Q: The target is ribosome maturation factor RimM.

Target sequence: MASFNPLVRSRNTDDTQLKKVSVAVVVGTWGVKGHVKVKRFGSSSEIFNPGSIVSHNKGDLIVQNARSTRSQNNDILIVKFESIDSIEKAEALKGLDLKILQSALKDLPEWNYYHYELIGLKVFSVEGEDIGILKKIIETGANDVYVVISDVGDEVLYPAIKEVILEVNIDSQFLIVEPQNII

Starting binder: SKMKRGMGKWAARRARELLEMAKRGDVEEAERKFRALEKFALRNLGMEFPKEAEKYSIEKQIELFLEFLQ

A model of the two together, with the target as the first chain:
């Protein structure tokens, strides 16, 4: 079964279960009670659900709550971590890379690959034909659309659904599609 | 290469899925998809699946394919 979980990208070839993956960076503080602004690197909201554990280079933090900002380009969240209850403690987190265990993300069904990780992957058919390079992802109200450009410049579109996207392998830099009779 | 090793891992996982499909009785679909996988392996892994194996059931062919990937 194909998986879109970016933390699974090396599990088939790597027995290291303690590997951590960057999911956000702390970019500032908010207010005076210890909230921080984080810039997330993916679209999954479940990473910052209450009770989730995130790590940084000096330890672990437990999410108390998180909310989106009102901004137009909303990869910024306002997050409160347990035990971070003052602006001084929040300032100490500024600039830190926030990570989670790869195994903790494997069961998040709405966790999609980061678009920047997918751009540039070589795309092959299930018969092993080189289709081209994933150049662009179009976000829709339904499924995303992968735009693949061949070496001669032809454009091929694939819906990002499990029946079509059979494998995404970030570590090995390839993606496998099963072509459908699609428009 | 790293890409080739990743493709080999995918090919093995795909073959196991097709074996399960054949065991459930979806033999025609499993065979159709296995022919595609055979082409994939030849093109990207350099693995030529012997034509002599086609005399066996699709389940046996897939089992042999998995052995050849090792």
């Amino acid at each position: 079964m194909a998986s879109f979980n970016p933390l699974v990208r090396s599990r088939n070839t790597d027995d290291t279960q303690l590997k951590k993956v960057s999911v956000a960076v702390v970019v500032g503080t908010w207010g005076v009670k210890g909230h921080v602004k984080v810039k997330r690197f993916g679209s999954s909201s479940e990473i910052f659900n209450p009770g989730s554990i995130v790590s940084h280079n000096k330890g672990d933090l437990i999410v108390q709550n998180a909310r989106s900002t009102r901004s137009q380009n909303n990869d910024i969240l306002i997050v409160k971590f347990e035990s971070i209850d003052s602006i001084e403690k929040a300032e100490a987190l500024k600039g830190l890379d926030l990570k989670i265990l790869q195994s903790a993300l494997k069961d998040l069904p709405e966790w999609n690959y980061y678009h920047y990780e997918l751009i540039g992957l070589k795309v092959f058919s299930v018969e092993g034909e080189d289709i081209g390079i994933l150049k662009k992802i179009i976000e829709t109200g339904a499924n995303d659309v992968y735009v693949v450009i061949s070496d001669v410049g032809d454009e091929v579109l694939y819906p990002a659904i499990k029946e079509v996207i059979l494998e995404v392998n970030i570590d090995s830099q390839f993606l496998i599609v099963e072509p459908q009779n699609i428009i | 290469s790293k890409m080739k090793r990743g493709m080999g891992k995918w090919a093995a996982r795909r073959a196991r899925e097709l074996l399960e499909m054949a065991k459930r009785g979806d033999v025609e679909e499993a065979e159709r998809k296995f022919r595609a996988l055979e082409k994939f392996a030849l093109r990207n892994l350099g693995m030529e699946f012997p034509k002599e194996a086609e005399k066996y059931s699709i389940e046996k062919q897939i089992e042999l394919f998995l052995e050849f990937l090792q």

A: All structures and binding effects here are model predictions, so experiments might show otherwise.

Q: The first trial changes the binder's E to R at position 17 and F to I at position 40. What happens?

A: The pair is predicted to be very harmful. E17, on helix 1, has no lasting target contact, but F40, on helix 2, rests against the target's V126, E127, G128 and I176 and forms a backbone hydrogen bond with E127. The variant cannot be placed reliably. Losing the broad aromatic ring is a plausible cause, though neither mutation is isolated.

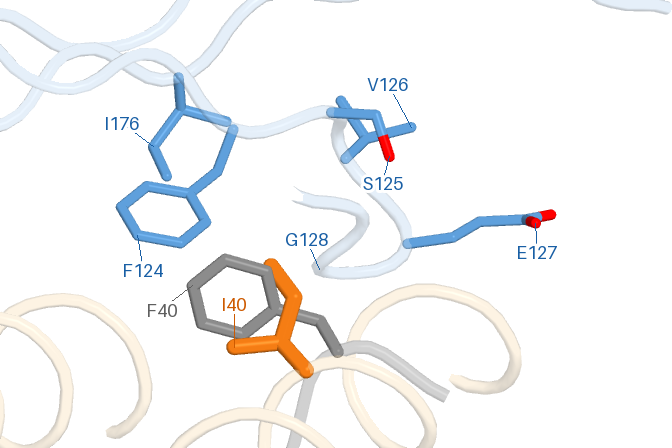
F to I at position 40, with the old side chain gray, the new one orange, and target residues including V126, E127, G128 and I176 blue. Throughout, dashed lines are the polar contacts of just the one model drawn; the description keeps to bonds found in a majority of the models.

Q: What about G to A at position 6 and R to K at position 13?

A: These helix 1 mutations are predicted to be harmless, with no gain, so the starting design remains the running best. A6 settles against the target's F174, which glycine only grazes, and K13 keeps the salt bridge to target E167. Elsewhere, binder K2 loses a hydrogen bond to target S172, and binder M3 leaves target K122.

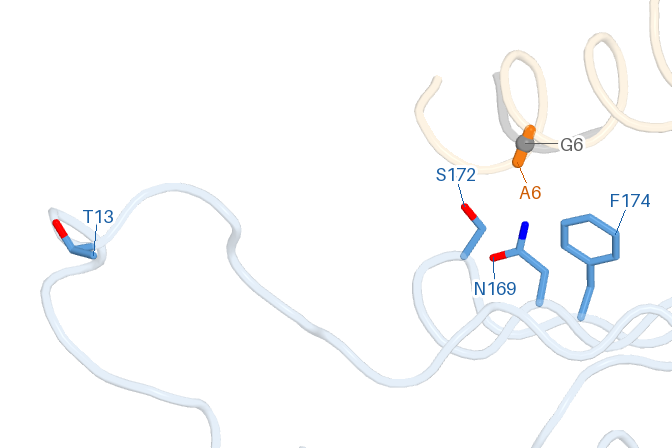
G to A at position 6, with target N169, S172 and F174.

Q: And K to N at position 2 with N to H at position 44?

A: Together they are predicted to destabilize the complex. On helix 1, N2 keeps lysine's hydrogen bonds to target D171 and S172 but stops packing against D171. On helix 2, H44 preserves asparagine's contacts with target F124 and G128 and adds packing on G128. The loss of lysine's long chain may be the cost.

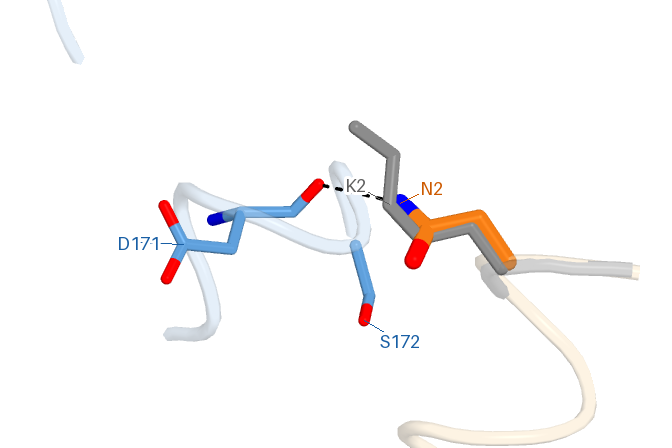
K to N at position 2, with target D171 and S172.

Q: How does R to K at position 13 fare alongside E to Q at position 17?

A: Predicted binding is essentially unchanged, and neither is kept. Lysine again pairs with target E167, suggesting that either positive side chain serves. Position 17 has no stable target contact before or after.

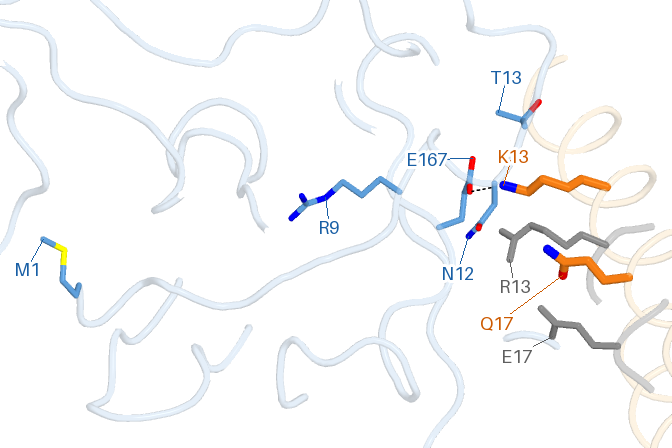
R to K at position 13 and E to Q at position 17, with target residues including R9, N12 and E167.

Q: What does A to I at position 12 do?

A: It is predicted to be helpful, and I12 enters the running best. Neither residue at this helix 1 position engages the target, so the contacts do not explain the gain.

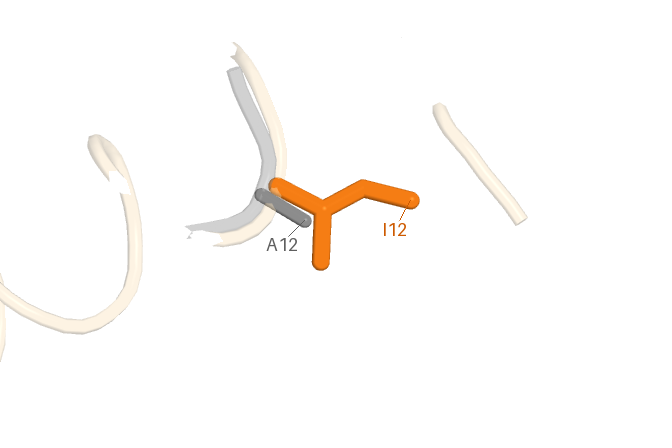
A to I at position 12, with no target residue near enough to show.

Q: Next, R to Q at position 13 and R to K at position 43?

A: This combination is predicted to be harmful. Neutral Q13 loses the salt bridge to target E167. On helix 2, K43 still lies against target G128 but lacks arginine's hydrogen bond to the target's E127 backbone. Either loss could matter.

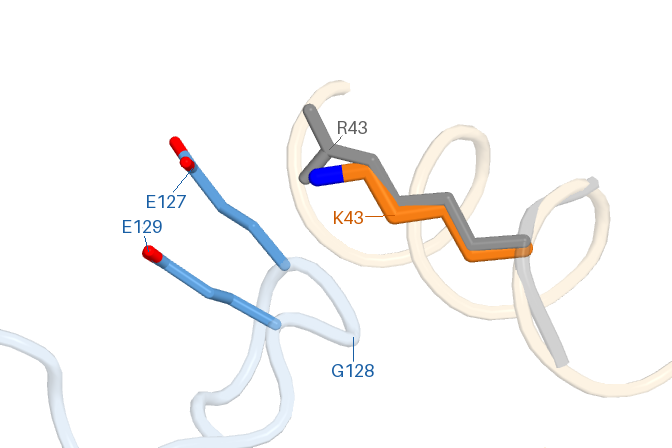
R to K at position 43, with target E127, G128 and E129.

Q: What comes of G to A at position 6, N to R at position 44 and E to R at position 54?

A: They are predicted to stabilize the complex, and all three join the running best. A6 adds a methyl group against target F174. R44 retains the packing on target F124 and the hydrogen bond to G128's backbone, and now also leans on G128. Position 54, on helix 3, stays off the interface, while binder M3 loses contact with target K122. The added packing may help, but no single mutation can take the credit.

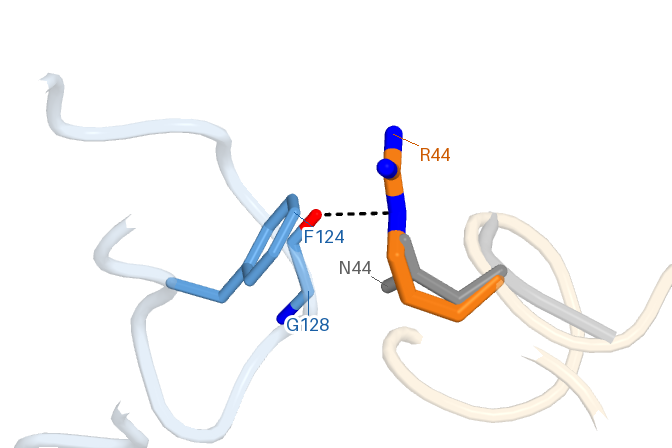
N to R at position 44, with target F124 and G128 and the old binder overlaid on the new pose.

Q: How about K to A at position 2, L to F at position 37 and R to M at position 43?

A: The predicted effect is harmful. A2 gives up lysine's hydrogen bond and packing with target D171. M43 still touches target G128 but loses arginine's hydrogen bond and salt bridge to E127. Position 37, on helix 2, only brushes target V126 either way. Binder A36 also leaves V126, and a new salt bridge from binder K33 to target E178 apparently fails to compensate.

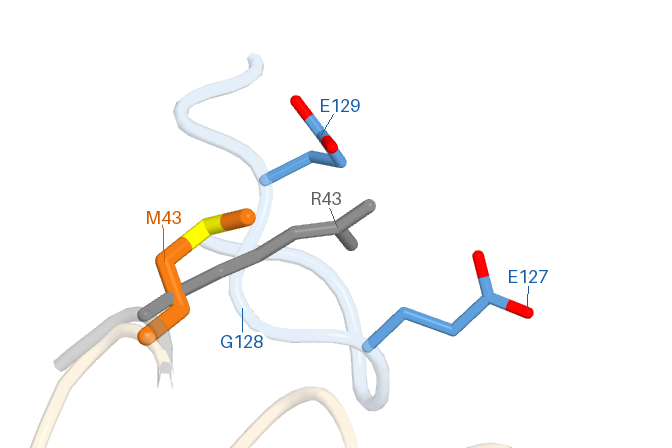
R to M at position 43, with target E127, G128 and E129.

Q: And W to H at position 10 with A to F at position 36?

A: They are predicted to destabilize the complex greatly. On helix 1, H10 keeps tryptophan's packing partners, target E167 and I176, and adds a hydrogen bond to E167. On helix 2, F36 meets target V126 and E127 as alanine does. Binder K33 gains a salt bridge to target E178, but K2 loses its hydrogen bond to target D171, and R43 its salt bridge to target E127. A smaller ring at 10 or extra bulk at 36 may disturb the fit.

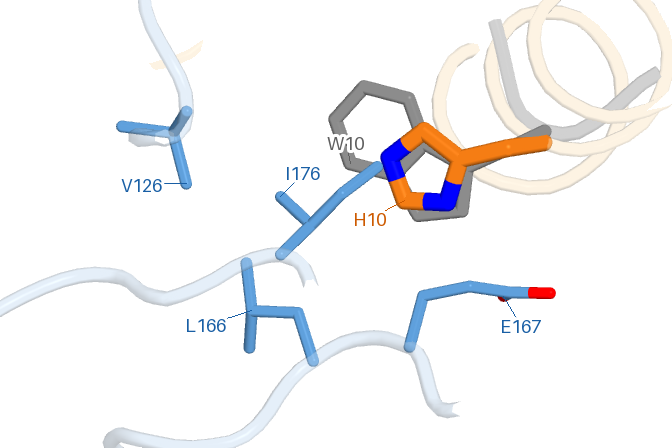
W to H at position 10, with target V126, L166, E167 and I176.

Q: What about K to R at position 60?

A: It is predicted to be harmless, and the running best stands. This helix 4 mutation preserves the charge, and neither side chain holds on to the target.

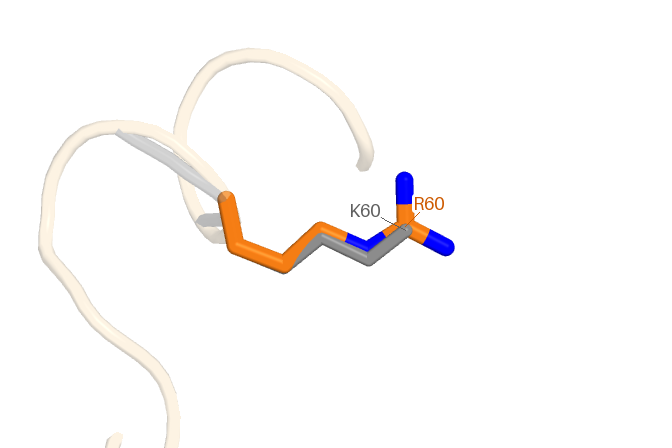
K to R at position 60, with the old binder overlaid on the new pose and no target residue in range.

Q: What follows from R to K at position 13, R to S at position 14 and R to K at position 44?

A: A large destabilization is predicted. On helix 1, S14 loses arginine's salt bridge to target E178, and K13 now only skims target E167. K44 still packs against target F124 and G128 but drops the hydrogen bond to G128. Since K13 is tolerated in earlier trials, the other mutations are likelier causes.

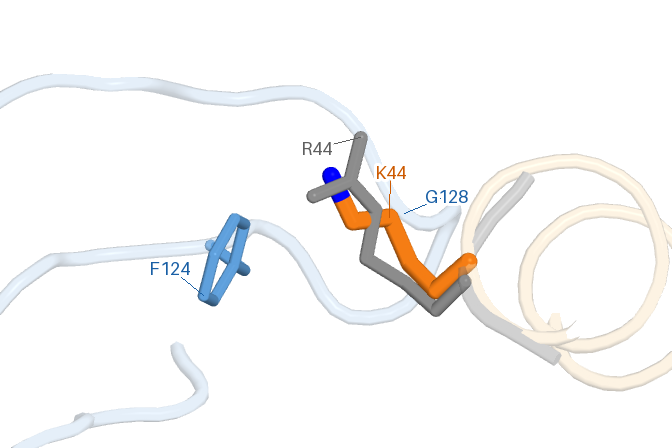
R to K at position 44, with target F124 and G128.

Q: And E to A at position 20 with E to V at position 38?

A: The pair is predicted to be neutral and is not carried forward. These positions, on helices 1 and 2, lack a persistent target contact in either version.

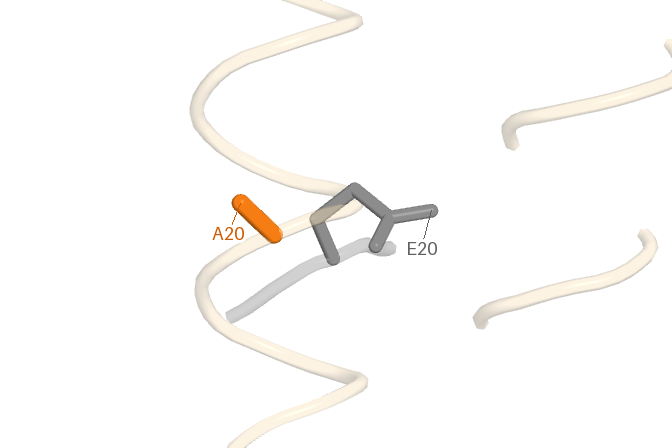
E to A at position 20, with no target residue close enough to draw.

Q: How do L to R at position 37, R to Y at position 43 and R to K at position 44 fare?

A: They are predicted to be highly harmful. In the running best, L37 scarcely reaches target V126, whereas R43 and R44 hydrogen-bond to the target backbone at E127 and G128. Replacing both arginines may remove that anchorage, but the variant has no dependable pose from which to read new contacts.

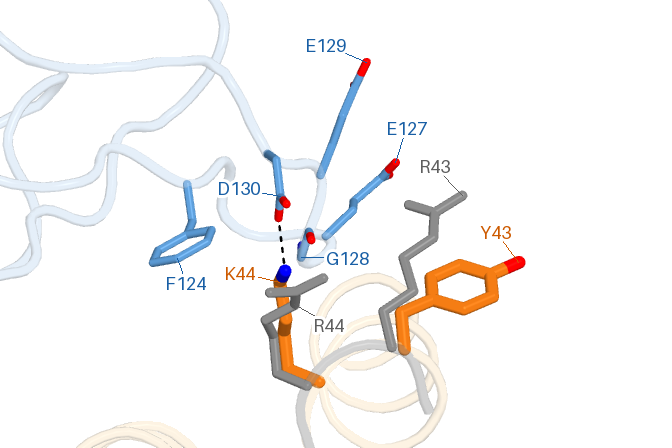
R to Y at position 43 and R to K at position 44, with target F124, E127, G128, E129 and D130.

Q: What does R to L at position 14 do alone?

A: It is predicted to destabilize the complex severely. Leucine cannot replace arginine's salt bridge to target E178, and no trustworthy pose emerges. This trial isolates position 14 and suggests that its charge pairing is central.

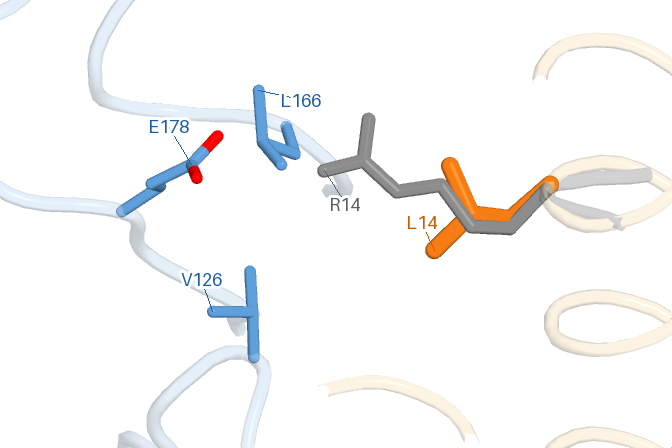
R to L at position 14, with target V126, L166 and E178 and the variant overlaid on the earlier pose.

Q: What about E to A at position 20 with D to E at position 26?

A: This pair is predicted to be helpful, and both enter the running best. Neither position 20 nor loop position 26 engages the target, before or after, so the contacts offer no explanation. A20 also appears in a neutral trial, which hints at a role for E26 without isolating it.

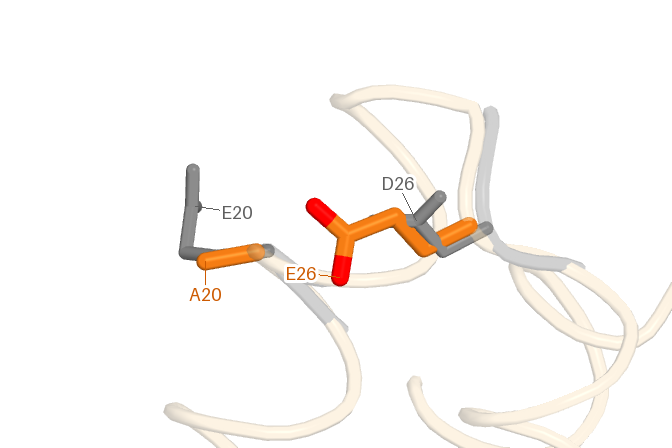
E to A at position 20 and D to E at position 26, with no target residue near enough to show.

Q: And M to N at position 3 with L to F at position 37?

A: The prediction is that they are very harmful. M3, on helix 1, lies against the target's F124 and F174, while N3 sits against target S172 instead. F37, like leucine, hardly touches target V126, and binder A36 shifts from V126 to E127. A short, polar asparagine probably suits the aromatic patch poorly, though F37 may contribute.

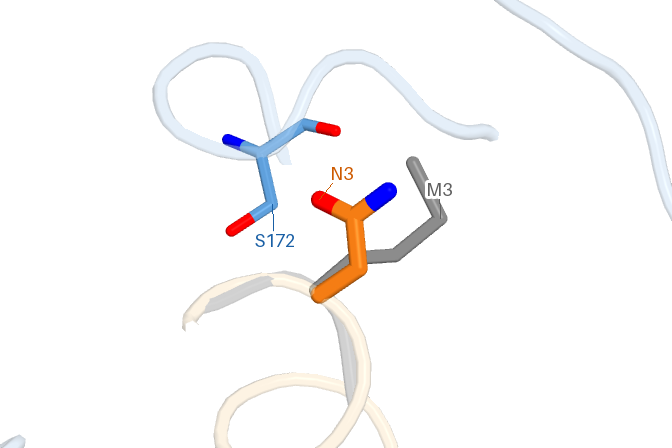
M to N at position 3, with target S172 and the old binder overlaid on the new pose.

Q: What happens with R to H at position 13?

A: It is predicted to be harmful. The salt bridge to target E167 disappears, and no stable contact replaces it. Histidine is shorter and mostly uncharged, which may explain why it falls short where lysine can serve.

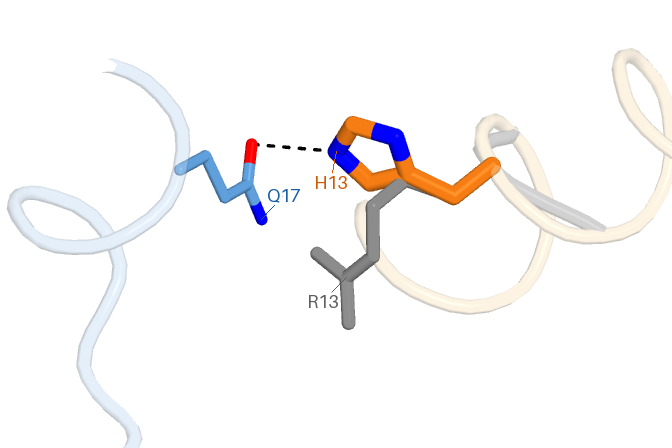
R to H at position 13, with target Q17 and the old binder overlaid on the new pose.

Q: How about R to Q at position 14 and K to V at position 39?

A: They are predicted to destabilize the complex strongly. Q14 loses the salt bridge to target E178, and V39, on helix 2, touches target E127 without lysine's charge pairing. Binder A36 also leaves target V126, and binder R43 loses its salt bridge to target E129. This fits a need for R14, although V39 may add to the damage.

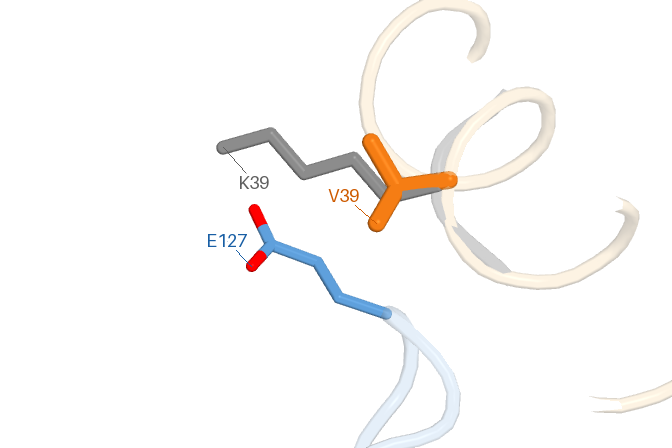
K to V at position 39, with target E127.

Q: Which design is best overall?

A: It carries A to I at position 12, G to A at position 6, N to R at position 44, E to R at position 54, E to A at position 20 and D to E at position 26. It is predicted to bind far better than the starting design, with a confidently modelled interface.

Its sequence: SKMKRAMGKWAIRRARELLAMAKRGEVEEAERKFRALEKFALRRLGMEFPKEARKYSIEKQIELFLEFLQ

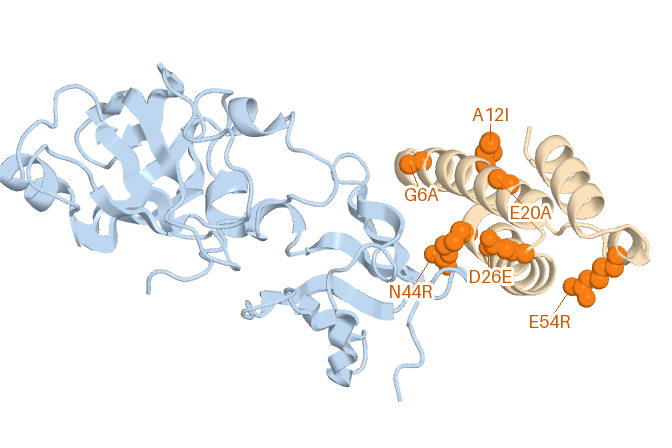
The whole final complex, with the target pale blue, the binder pale orange and the mutated side chains as orange spheres.

Q: What does this target want from a binder?

A: The predictions favor a hydrophobic center bordered by positive charges. Binder M3, A6 and M7 cover the target's aromatic patch of F124 and F174, while binder W10 and F40 lay large rings against target I176 and its neighbors.

Around that center, they favor arginine at 14 for target E178, arginine or lysine at 13 for target E167, and binder K39 and R43 for the acidic loop bearing E127 and E129. Binder K2, R43 and R44 also hydrogen-bond to the target backbone.

The clearest thing to avoid is removing the charge at 13 or 14, as single mutations show. Combined mutations also argue, less directly, against a short side chain at 2, a polar one at 3, smaller ones at 10 or 40, bulk at 36, replacing R43, or lysine at 44. Some predicted gains arise away from the interface, where contacts cannot account for them.